# Nanobody design against a putative Se/S carrier protein-like domain

Acidic side chains, polar loops and a little exposed hydrocarbon lay side by side at this site. Any binder faced the problem of covering the nonpolar parts while compensating the charged and polar groups for the water it displaced. The target was a putative Se/S carrier protein-like domain-containing protein from Bacillota, possibly a single domain of it, and the binder was a 123-residue nanobody (VHH). All structures and all shifts in binding came from computation, not experiment.

Target sequence: MKEKQFGVITFKSTHYAIKGDLIFKEHNINYRTIPTPREITRSCGLAIKFDLEDTDLVRDIIEKNQLTVEGIFKLIKDDQGYKAEKLN

Starting nanobody: QVQLVESGGGLVQAGGSLRLSCAASESLSSFGAMGWFRQAPGPEREFVATIVIREGFTYYRNSVKGRFTISRDNAKNTVYLQMNNMKPEDTAVYYCAASLRLSLKSLSKAQYWGQGTQVTVSS

In silico complex, binder last:
């Protein structure tokens, strides 16, 4: 993983993460299911990575499809590694 | 192949309005998103507005929010940009763009382009 920054959607359980993957697969955006980054605690082990320019689009897809998410984060790489910033 | 044809450009006084049209050579349902970019004299084409064809979600460059509206007419295979309260800063060549994916806010996401239409806003 070489990107300086990207978005991550977290879920309370694997059940919701699997629903999220199905929904985003149908919407044909640039996304990937990934292990939840270490910088984000208290989430299940499965998360969705997306391009930050698509943050508003991702929020609209979540809302339209009534997808239950735990949080949406921005991960930014600095000299010490990645840091997570909650987006809402 | 896919062709996008813009129309509706021209000269308008500051505060005026103009509506751009982009006619696609095939059904709009073939695309995930369509939108508008513009290029003033300077180095880069910039994002203006996009619409996600199936869902109808719309997204705007901050400087045009509240003044510009993107819409579509699926029956006519056409996307519109209604530009109200125009400012000299809006002077540019406006390009219609389309993507097979839903993301269309940067140049790298556009897969199809129109030829462009000149919009000039006089003070």
């Amino acid at each position: 993983m070489k990107e300086k920054q990207f978005g991550v959607i977290t879920f309370k359980s694997t059940h919701y993460a699997i629903k999220g993957d199905l929904i985003f697969k149908e919407h044909n955006i640039n996304y990937r299911t990934i292990p939840t980054p270490r910088e984000i605690t208290r989430s299940c082990g499965l998360a969705i990575k997306f391009d930050l320019e698509d943050t508003d689009l991702v929020r609209d897809i979540i809302e339209k499809n009534q997808l239950t998410v735990e949080g949406i984060f921005k991960l930014i790489k600095d000299d010490q590694g990645y840091k997570a910033e909650k987006l809402n | 192949q896919v062709q996008l044809v813009e129309s509706g450009g021209g000269l308008v006084q500051a505060g005026g309005s103009l509506r751009l049209s982009c006619a696609a050579s095939e059904s709009l349902s073939s695309f995930g998103a369509m939108g508008w970019f513009r290029q003033a004299p300077g180095p880069e084409r910039e994002f203006v507005a996009t619409i996600v064809i199936r869902e109808g979600f719309t997204y705007y460059r901050n400087s045009v929010k509240g003044r510009f509206t993107i819409s579509r007419d699926n029956a006519k295979n056409t996307v519109y940009l209604q530009m109200n309260n125009m400012k000299p800063e809006d002077t540019a060549v406006y390009y219609c763009a389309a993507s097979l994916r839903l993301s269309l806010k940067s140049l790298s996401k556009a897969q199809y382009w129109g030829q462009g239409t000149q919009v000039t806003v006089s003070s």

Numbering ran sequentially along each chain, without an antibody scheme, and every change was made in the nanobody. Its CDR2 loop mainly faced the target's helical Asp56, Leu57, Asp60 and Lys64. CDR3 mainly faced the target's loop residues His27, Asn28, Ile29, Asp51, Glu53 and Asp54. Each candidate was built from, and compared with, the best design so far.

## 1. Arg101Lys

Arg101Lys in CDR3 left the score about level. Arginine had hydrogen-bonded to target Asn28, which lysine only grazed, suggesting that this bond contributed little. The starting design stayed.

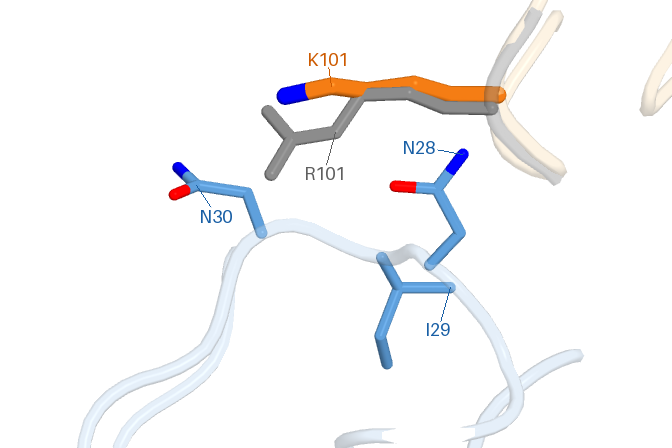
Arg101Lys near target Asn28, Ile29 and Asn30, with the old side chain gray, the new one orange and target residues blue, as in every close-up. In every panel, a dashed line is a polar contact in that particular model; some don't hold up in repeat predictions, and the text doesn't count them.

## 2. Phe57Tyr

With Phe57Tyr in CDR2, the modelled interaction got weaker. Both rings lay against target Leu57, Asp60 and Lys64, and tyrosine added a hydrogen bond to the Asp60 backbone. That bond may not have repaid the cost of stripping water from the hydroxyl. Phenylalanine was retained.

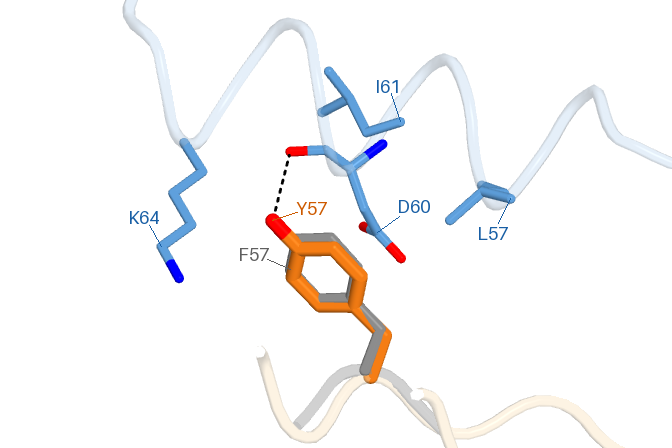
Phe57Tyr beside target Leu57, Asp60, Ile61 and Lys64.

## 3. Lys105Tyr

Lys105Tyr in CDR3 brought a large predicted loss. Lysine had formed a salt bridge with target Asp56, whereas the tyrosine candidate could not be placed reliably on the target. A rigid, neutral ring was probably a poor substitute for a flexible cation among these carboxylates, and it was dropped.

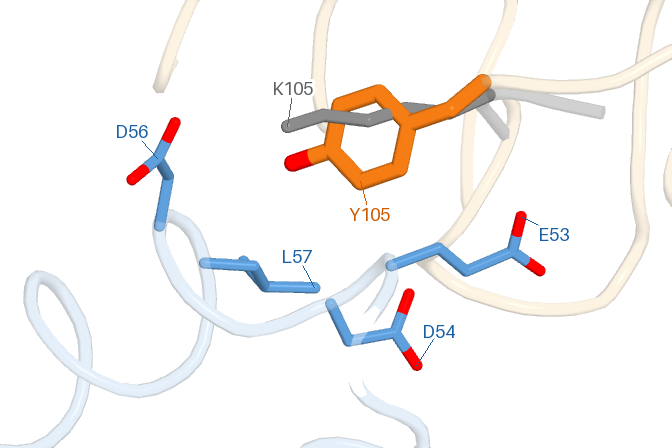
Lys105Tyr with target Glu53, Asp54, Asp56 and Leu57.

## 4. Leu100Ile

Leu100Ile in CDR3 made no appreciable difference to the score. Both residues hydrogen-bonded to target Asn28 through their own backbone, which probably made side-chain branching unimportant. Leucine remained.

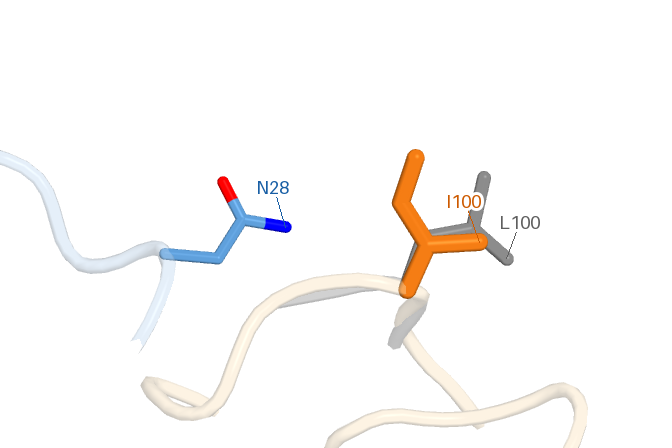
Leu100Ile next to target Asn28.

## 5. Arg54His + Arg101Met + Ser106His

The candidate Arg54His + Arg101Met + Ser106His was inferior by the score. In CDR2, position 54 went from brushing target Glu26 and His27 to having no stable contact. In CDR3, Met101 traded a hydrogen bond to target Asn28 for packing against Asn28 and Ile29, while His106 lost serine's hydrogen bond to target Glu53.

The binder's Leu102 gained a main-chain hydrogen bond with target Asn28. Removing two positive charges near an acidic surface may have outweighed this, but the changes could not be judged separately. None was kept.

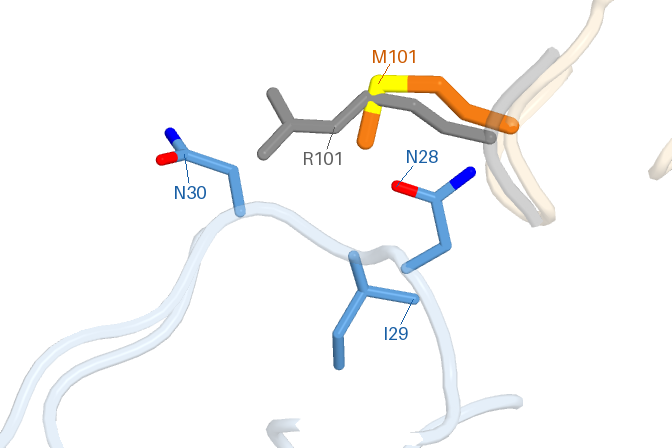
Arg101Met among target Asn28, Ile29 and Asn30.

## 6. Tyr59Val

Tyr59Val in CDR2 made the modelled interaction much weaker. Tyrosine had rested on target Asp56, Leu57 and Asp60 and hydrogen-bonded to Asp60. Short, nonpolar valine offered neither that reach nor a polar group, which may explain why no dependable pose emerged. It was discarded.

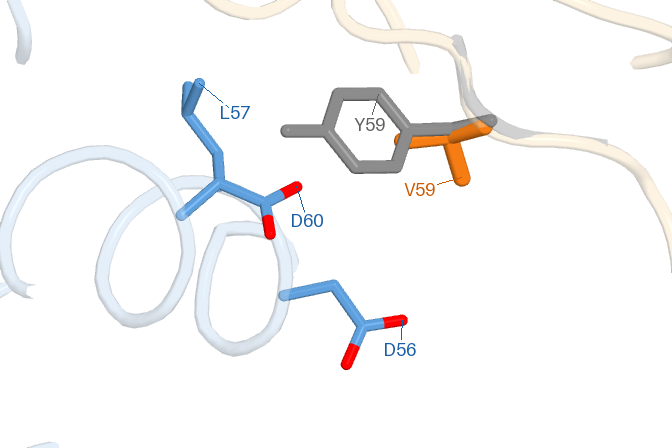
Tyr59Val laid onto the earlier design's pose, with target Asp56, Leu57 and Asp60.

## 7. Arg54Lys + Leu102Tyr + Leu107Val

Arg54Lys + Leu102Tyr + Leu107Val gave a predicted gain and became the best design so far. In CDR3, Tyr102 preserved leucine's packing against target His27, Ile29 and Leu57 and added a backbone-to-backbone hydrogen bond with target Asn28. The binder's Glu55 also formed a salt bridge with target Lys64.

Neither Lys54 nor Val107 held a lasting contact with the target, although either might have influenced loop shape. No single change could be credited, and all three went forward.

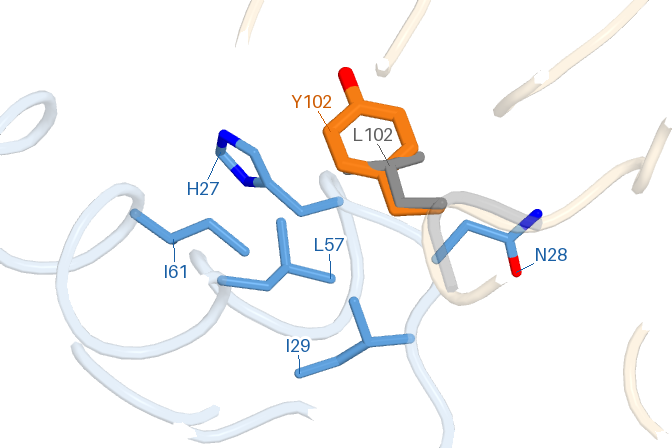
Leu102Tyr against target His27, Asn28, Ile29, Leu57 and Ile61.

## 8. Lys109Tyr

A predicted loss followed Lys109Tyr in CDR3. Salt bridges to target Asp51 and Glu53 gave way to a hydrogen bond with Asp51 and packing on Glu53. Elsewhere, the binder's Arg101, Tyr102 and Ser106 lost contacts with target Asn28, Ile29 and Glu53, respectively. Lysine's charge may have helped seat the whole loop, and lysine stayed.

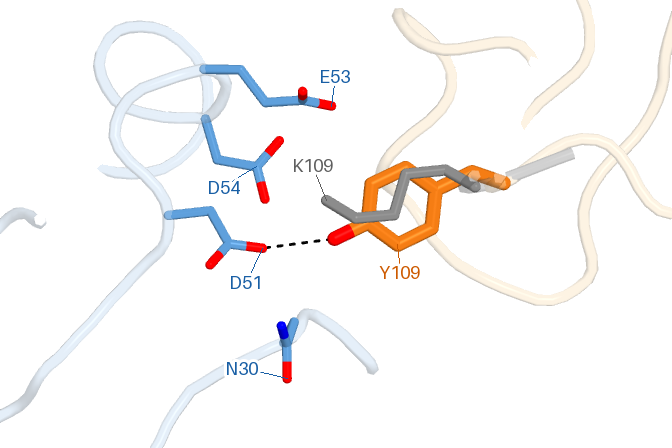
Lys109Tyr near target Asn30, Asp51, Glu53 and Asp54.

## 9. Tyr59Leu

Tyr59Leu was far inferior by the score and was set aside. Tyrosine's contacts with target Asp56, Leu57 and Asp60 gave way to an uncertain pose. Leucine, although larger than valine, likewise lacked a flat ring and a hydrogen-bonding group, so hydrophobic bulk alone seemed insufficient.

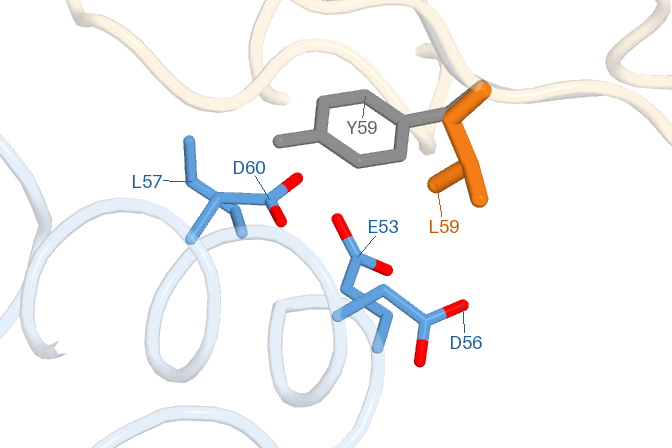
Tyr59Leu laid onto the earlier design's pose, with target Glu53, Asp56, Leu57 and Asp60.

## 10. Phe57Ser + Ser103Ala + Ser106Thr

Under Phe57Ser + Ser103Ala + Ser106Thr, the modelled interaction weakened sharply, and the nanobody found no convincing placement. The changes removed the ring covering target Leu57, Asp60 and Lys64, deleted the Ser103 hydroxyl that had bonded to target Asp54, and added a methyl beside the hydroxyl that had bonded to target Glu53. Any of these could have mattered, and none was adopted.

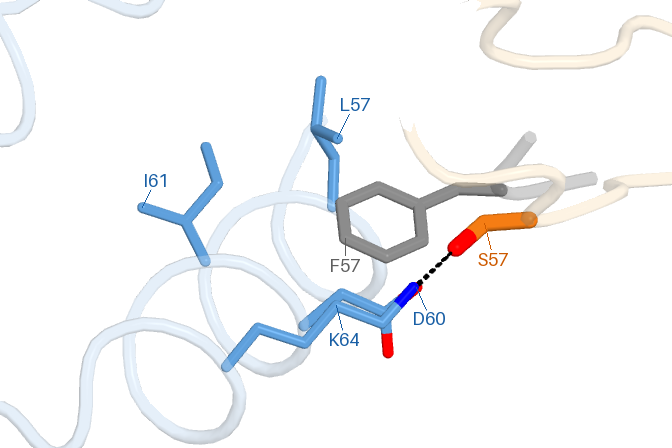
Phe57Ser beside target Leu57, Asp60, Ile61 and Lys64.

## 11. Glu55Asp

Glu55Asp in CDR2 produced a large predicted loss. Glutamate had reached target Lys64 in a salt bridge, but the aspartate candidate had no trustworthy pose. One methylene shorter, it may have left a poorly paired negative charge near an acidic target. The change was not taken.

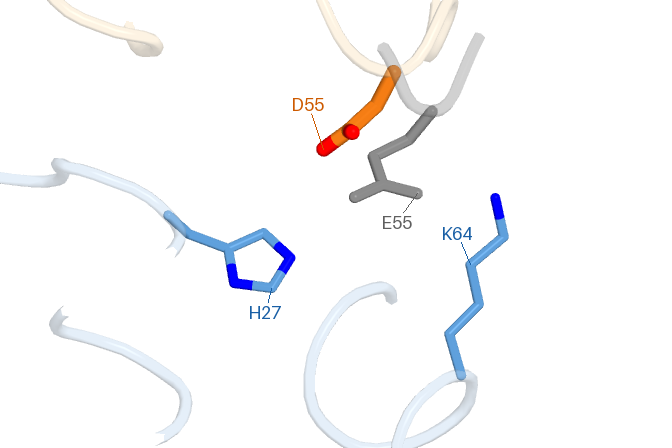
Glu55Asp with target His27 and Lys64.

## 12. Arg101Tyr + Ser103Tyr + Ser106Gly

Arg101Tyr + Ser103Tyr + Ser106Gly proved far inferior by the score. Previously, Arg101 had leaned on target Asn28, while Ser103 and Ser106 had hydrogen-bonded to target Asp54 and Glu53, respectively. No reliable complex was obtained afterwards. Crowding by the new rings or loss of the small hydroxyl side chains was plausible, but unresolved, and the set was dropped.

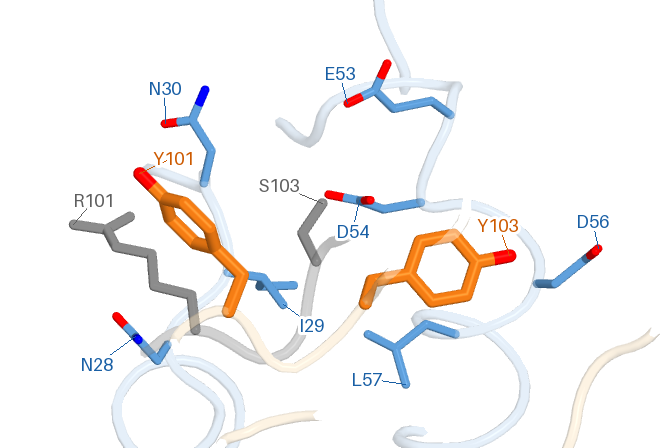
Ser103Tyr and Arg101Tyr with target Asn28, Ile29, Asn30, Glu53, Asp54, Asp56 and Leu57.

## 13. Glu55Leu

With Glu55Leu, the modelled interaction got stronger, making this the best design so far. Leucine packed against target Lys64 in place of the salt bridge. The binder's Tyr102 gained packing on target Asn28 but lost it on target Leu57, and Lys109 settled against target Glu53.

Exposed salt bridges often yield little net energy. Leucine probably offered useful nonpolar contact while avoiding the charge penalty that both glutamate and aspartate could incur here.

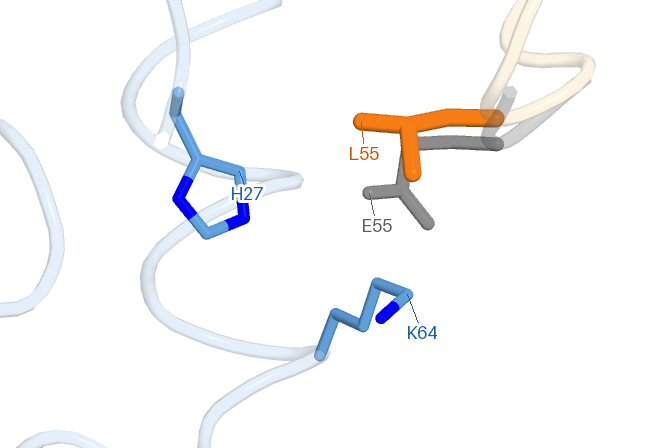
Glu55Leu with target His27 and Lys64.

## 14. Tyr102Asn

Tyr102Asn was superior by the score and was carried forward. Tyrosine had packed against target His27, Asn28 and Ile29. Asparagine gave up the His27 and Ile29 packing, kept both the packing and the main-chain bond with Asn28, and hydrogen-bonded to the His27 backbone. The binder's Leu55 now rested on target His27.

A compact amide apparently suited the exposed backbone of this loop better than a large ring did.

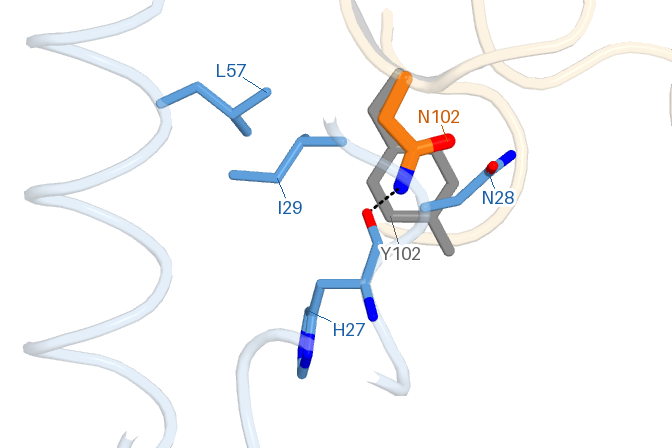
Tyr102Asn near target His27, Asn28, Ile29 and Leu57.

## 15. Phe57Glu

The predicted loss from Phe57Glu was large. Glutamate formed a salt bridge with target Lys64, but it sat close to the like charge of target Asp60 and no longer covered target Leu57. Repulsion and lost packing probably outweighed the ion pair. As with tyrosine, added polarity did not help, and phenylalanine stayed.

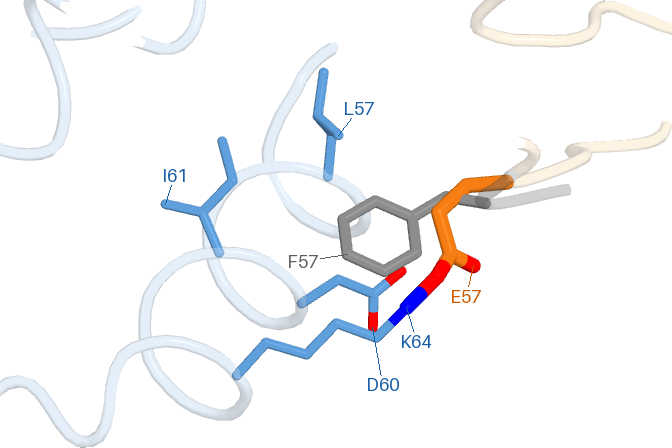
Phe57Glu beside target Leu57, Asp60, Ile61 and Lys64.

## 16. Leu55Glu + Arg101Gly + Asn102Leu

Leu55Glu + Arg101Gly + Asn102Leu left the modelled interaction much weaker and was rejected. Glu55 only skimmed target His27 and Lys64. Gly101 lost arginine's packing on target Asn28 and its hydrogen bond to the target Ile29 backbone. Leu102 packed on target His27 and Leu57 but lacked asparagine's hydrogen bonds.

The binder's Phe57 also lost contact with target Leu57, and Lys105 and Lys109 lost contacts with target Glu53. The loosening thus extended beyond the changed residues, though no single change could be blamed.

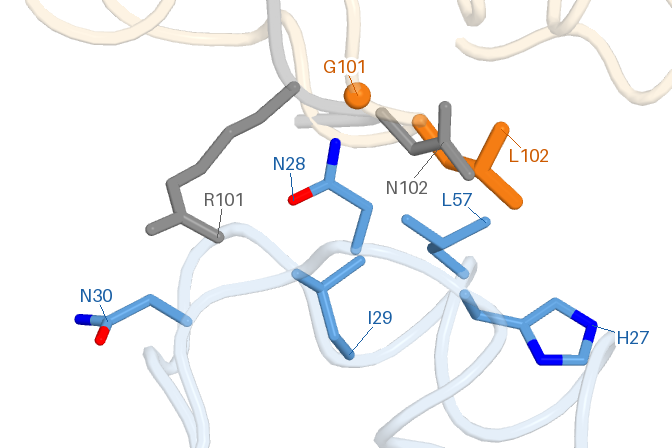
Asn102Leu and Arg101Gly with target His27, Asn28, Ile29, Asn30 and Leu57.

## 17. Tyr59His

Tyr59His scored about the same as the best design so far, which stayed in place. Histidine kept the packing on target Asp56 and Leu57 and the hydrogen bond to target Asp60, though not the packing on Asp60. The binder's Phe57 gained contact with target Ile61, while Leu55 left target His27. Unlike valine and leucine, histidine shared tyrosine's flat ring and hydrogen-bonding ability, which likely explained the tolerance.

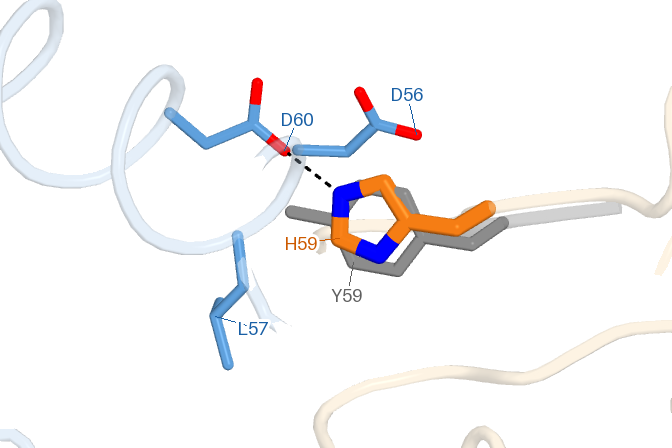
Tyr59His against target Asp56, Leu57 and Asp60.

## 18. Leu104His

Leu104His in CDR3 led to a large predicted loss and was not retained. Leucine had only brushed target Glu53, and histidine made no persistent contact. Yet the pose shifted, and the binder's Ser103, Ser106 and Lys105 backbone all lost hydrogen bonds to Glu53. Leucine's own contacts could not account for this, so it may have supported the loop's conformation.

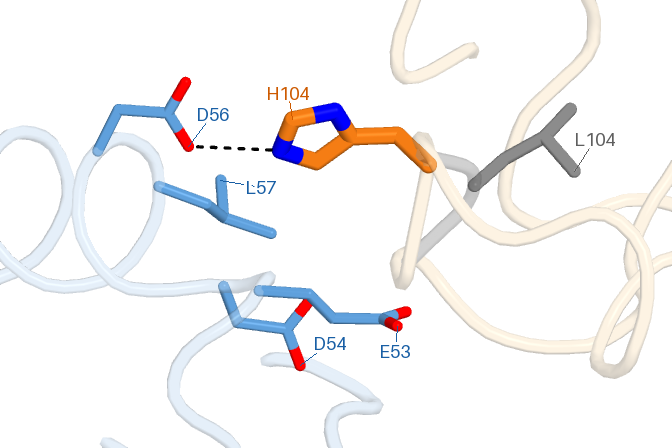
Leu104His near target Glu53, Asp54, Asp56 and Leu57.

## 19. Val52Ala + Leu55Glu + Ser103Glu

By the score, Val52Ala + Leu55Glu + Ser103Glu was far inferior, and its pose was unreliable. In CDR2, Val52 had lightly touched target Leu57, and Leu55 had packed on target His27. Ser103 had hydrogen-bonded to target Glu53 and Asp54, so glutamate there would probably have met repulsion. That effect was not isolated, and none of the changes was kept.

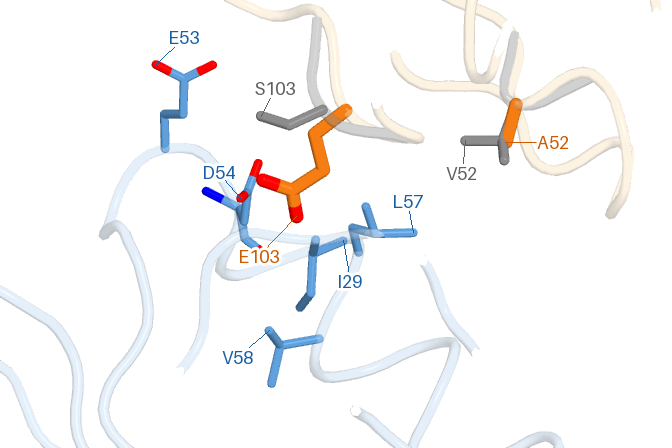
Ser103Glu and Val52Ala laid onto the earlier design's pose, with target Ile29, Glu53, Asp54, Leu57 and Val58.

## The final design and the target's preferences

Candidate 14 was the best overall, differing from the start by Arg54Lys + Glu55Leu + Leu102Asn + Leu107Val. It was far superior to the starting design by the score, and its interface was predicted with confidence.

Final nanobody: QVQLVESGGGLVQAGGSLRLSCAASESLSSFGAMGWFRQAPGPEREFVATIVIKLGFTYYRNSVKGRFTISRDNAKNTVYLQMNNMKPEDTAVYYCAASLRNSLKSVSKAQYWGQGTQVTVSS

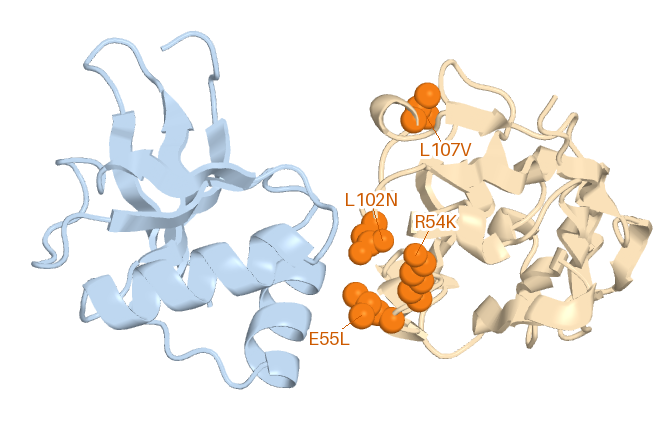
The whole final complex, with the target pale blue, the binder pale orange and side chains that differ from the start as orange spheres.

In CDR2, the predictions favored a nonpolar ring at 57, over target Leu57, Asp60 and Lys64, and a hydrogen-bonding ring at 59, either tyrosine or histidine, beside target Asp60. At 55, near target His27 and Lys64, they preferred leucine to an acid.

In CDR3, they favored a small amide at 102 to engage the backbone around target His27 and Asn28, and lysines at 105 and 109 to pair with target Asp56 and Asp51. Leu104 was worth keeping despite its minimal contact. Serines at 103 and 106 supplied hydrogen bonds to the target's Glu53 and Asp54 patch, although they were only ever changed in combinations. Positions 100 and 101 tolerated conservative swaps.

The predictions disfavored acids at 55 or 57, aliphatic side chains at 59, and tyrosine in place of either interface lysine. They also argued against trading packing or a well-placed positive charge for a new polar contact, since an added hydrogen bond or salt bridge did not guarantee a predicted gain.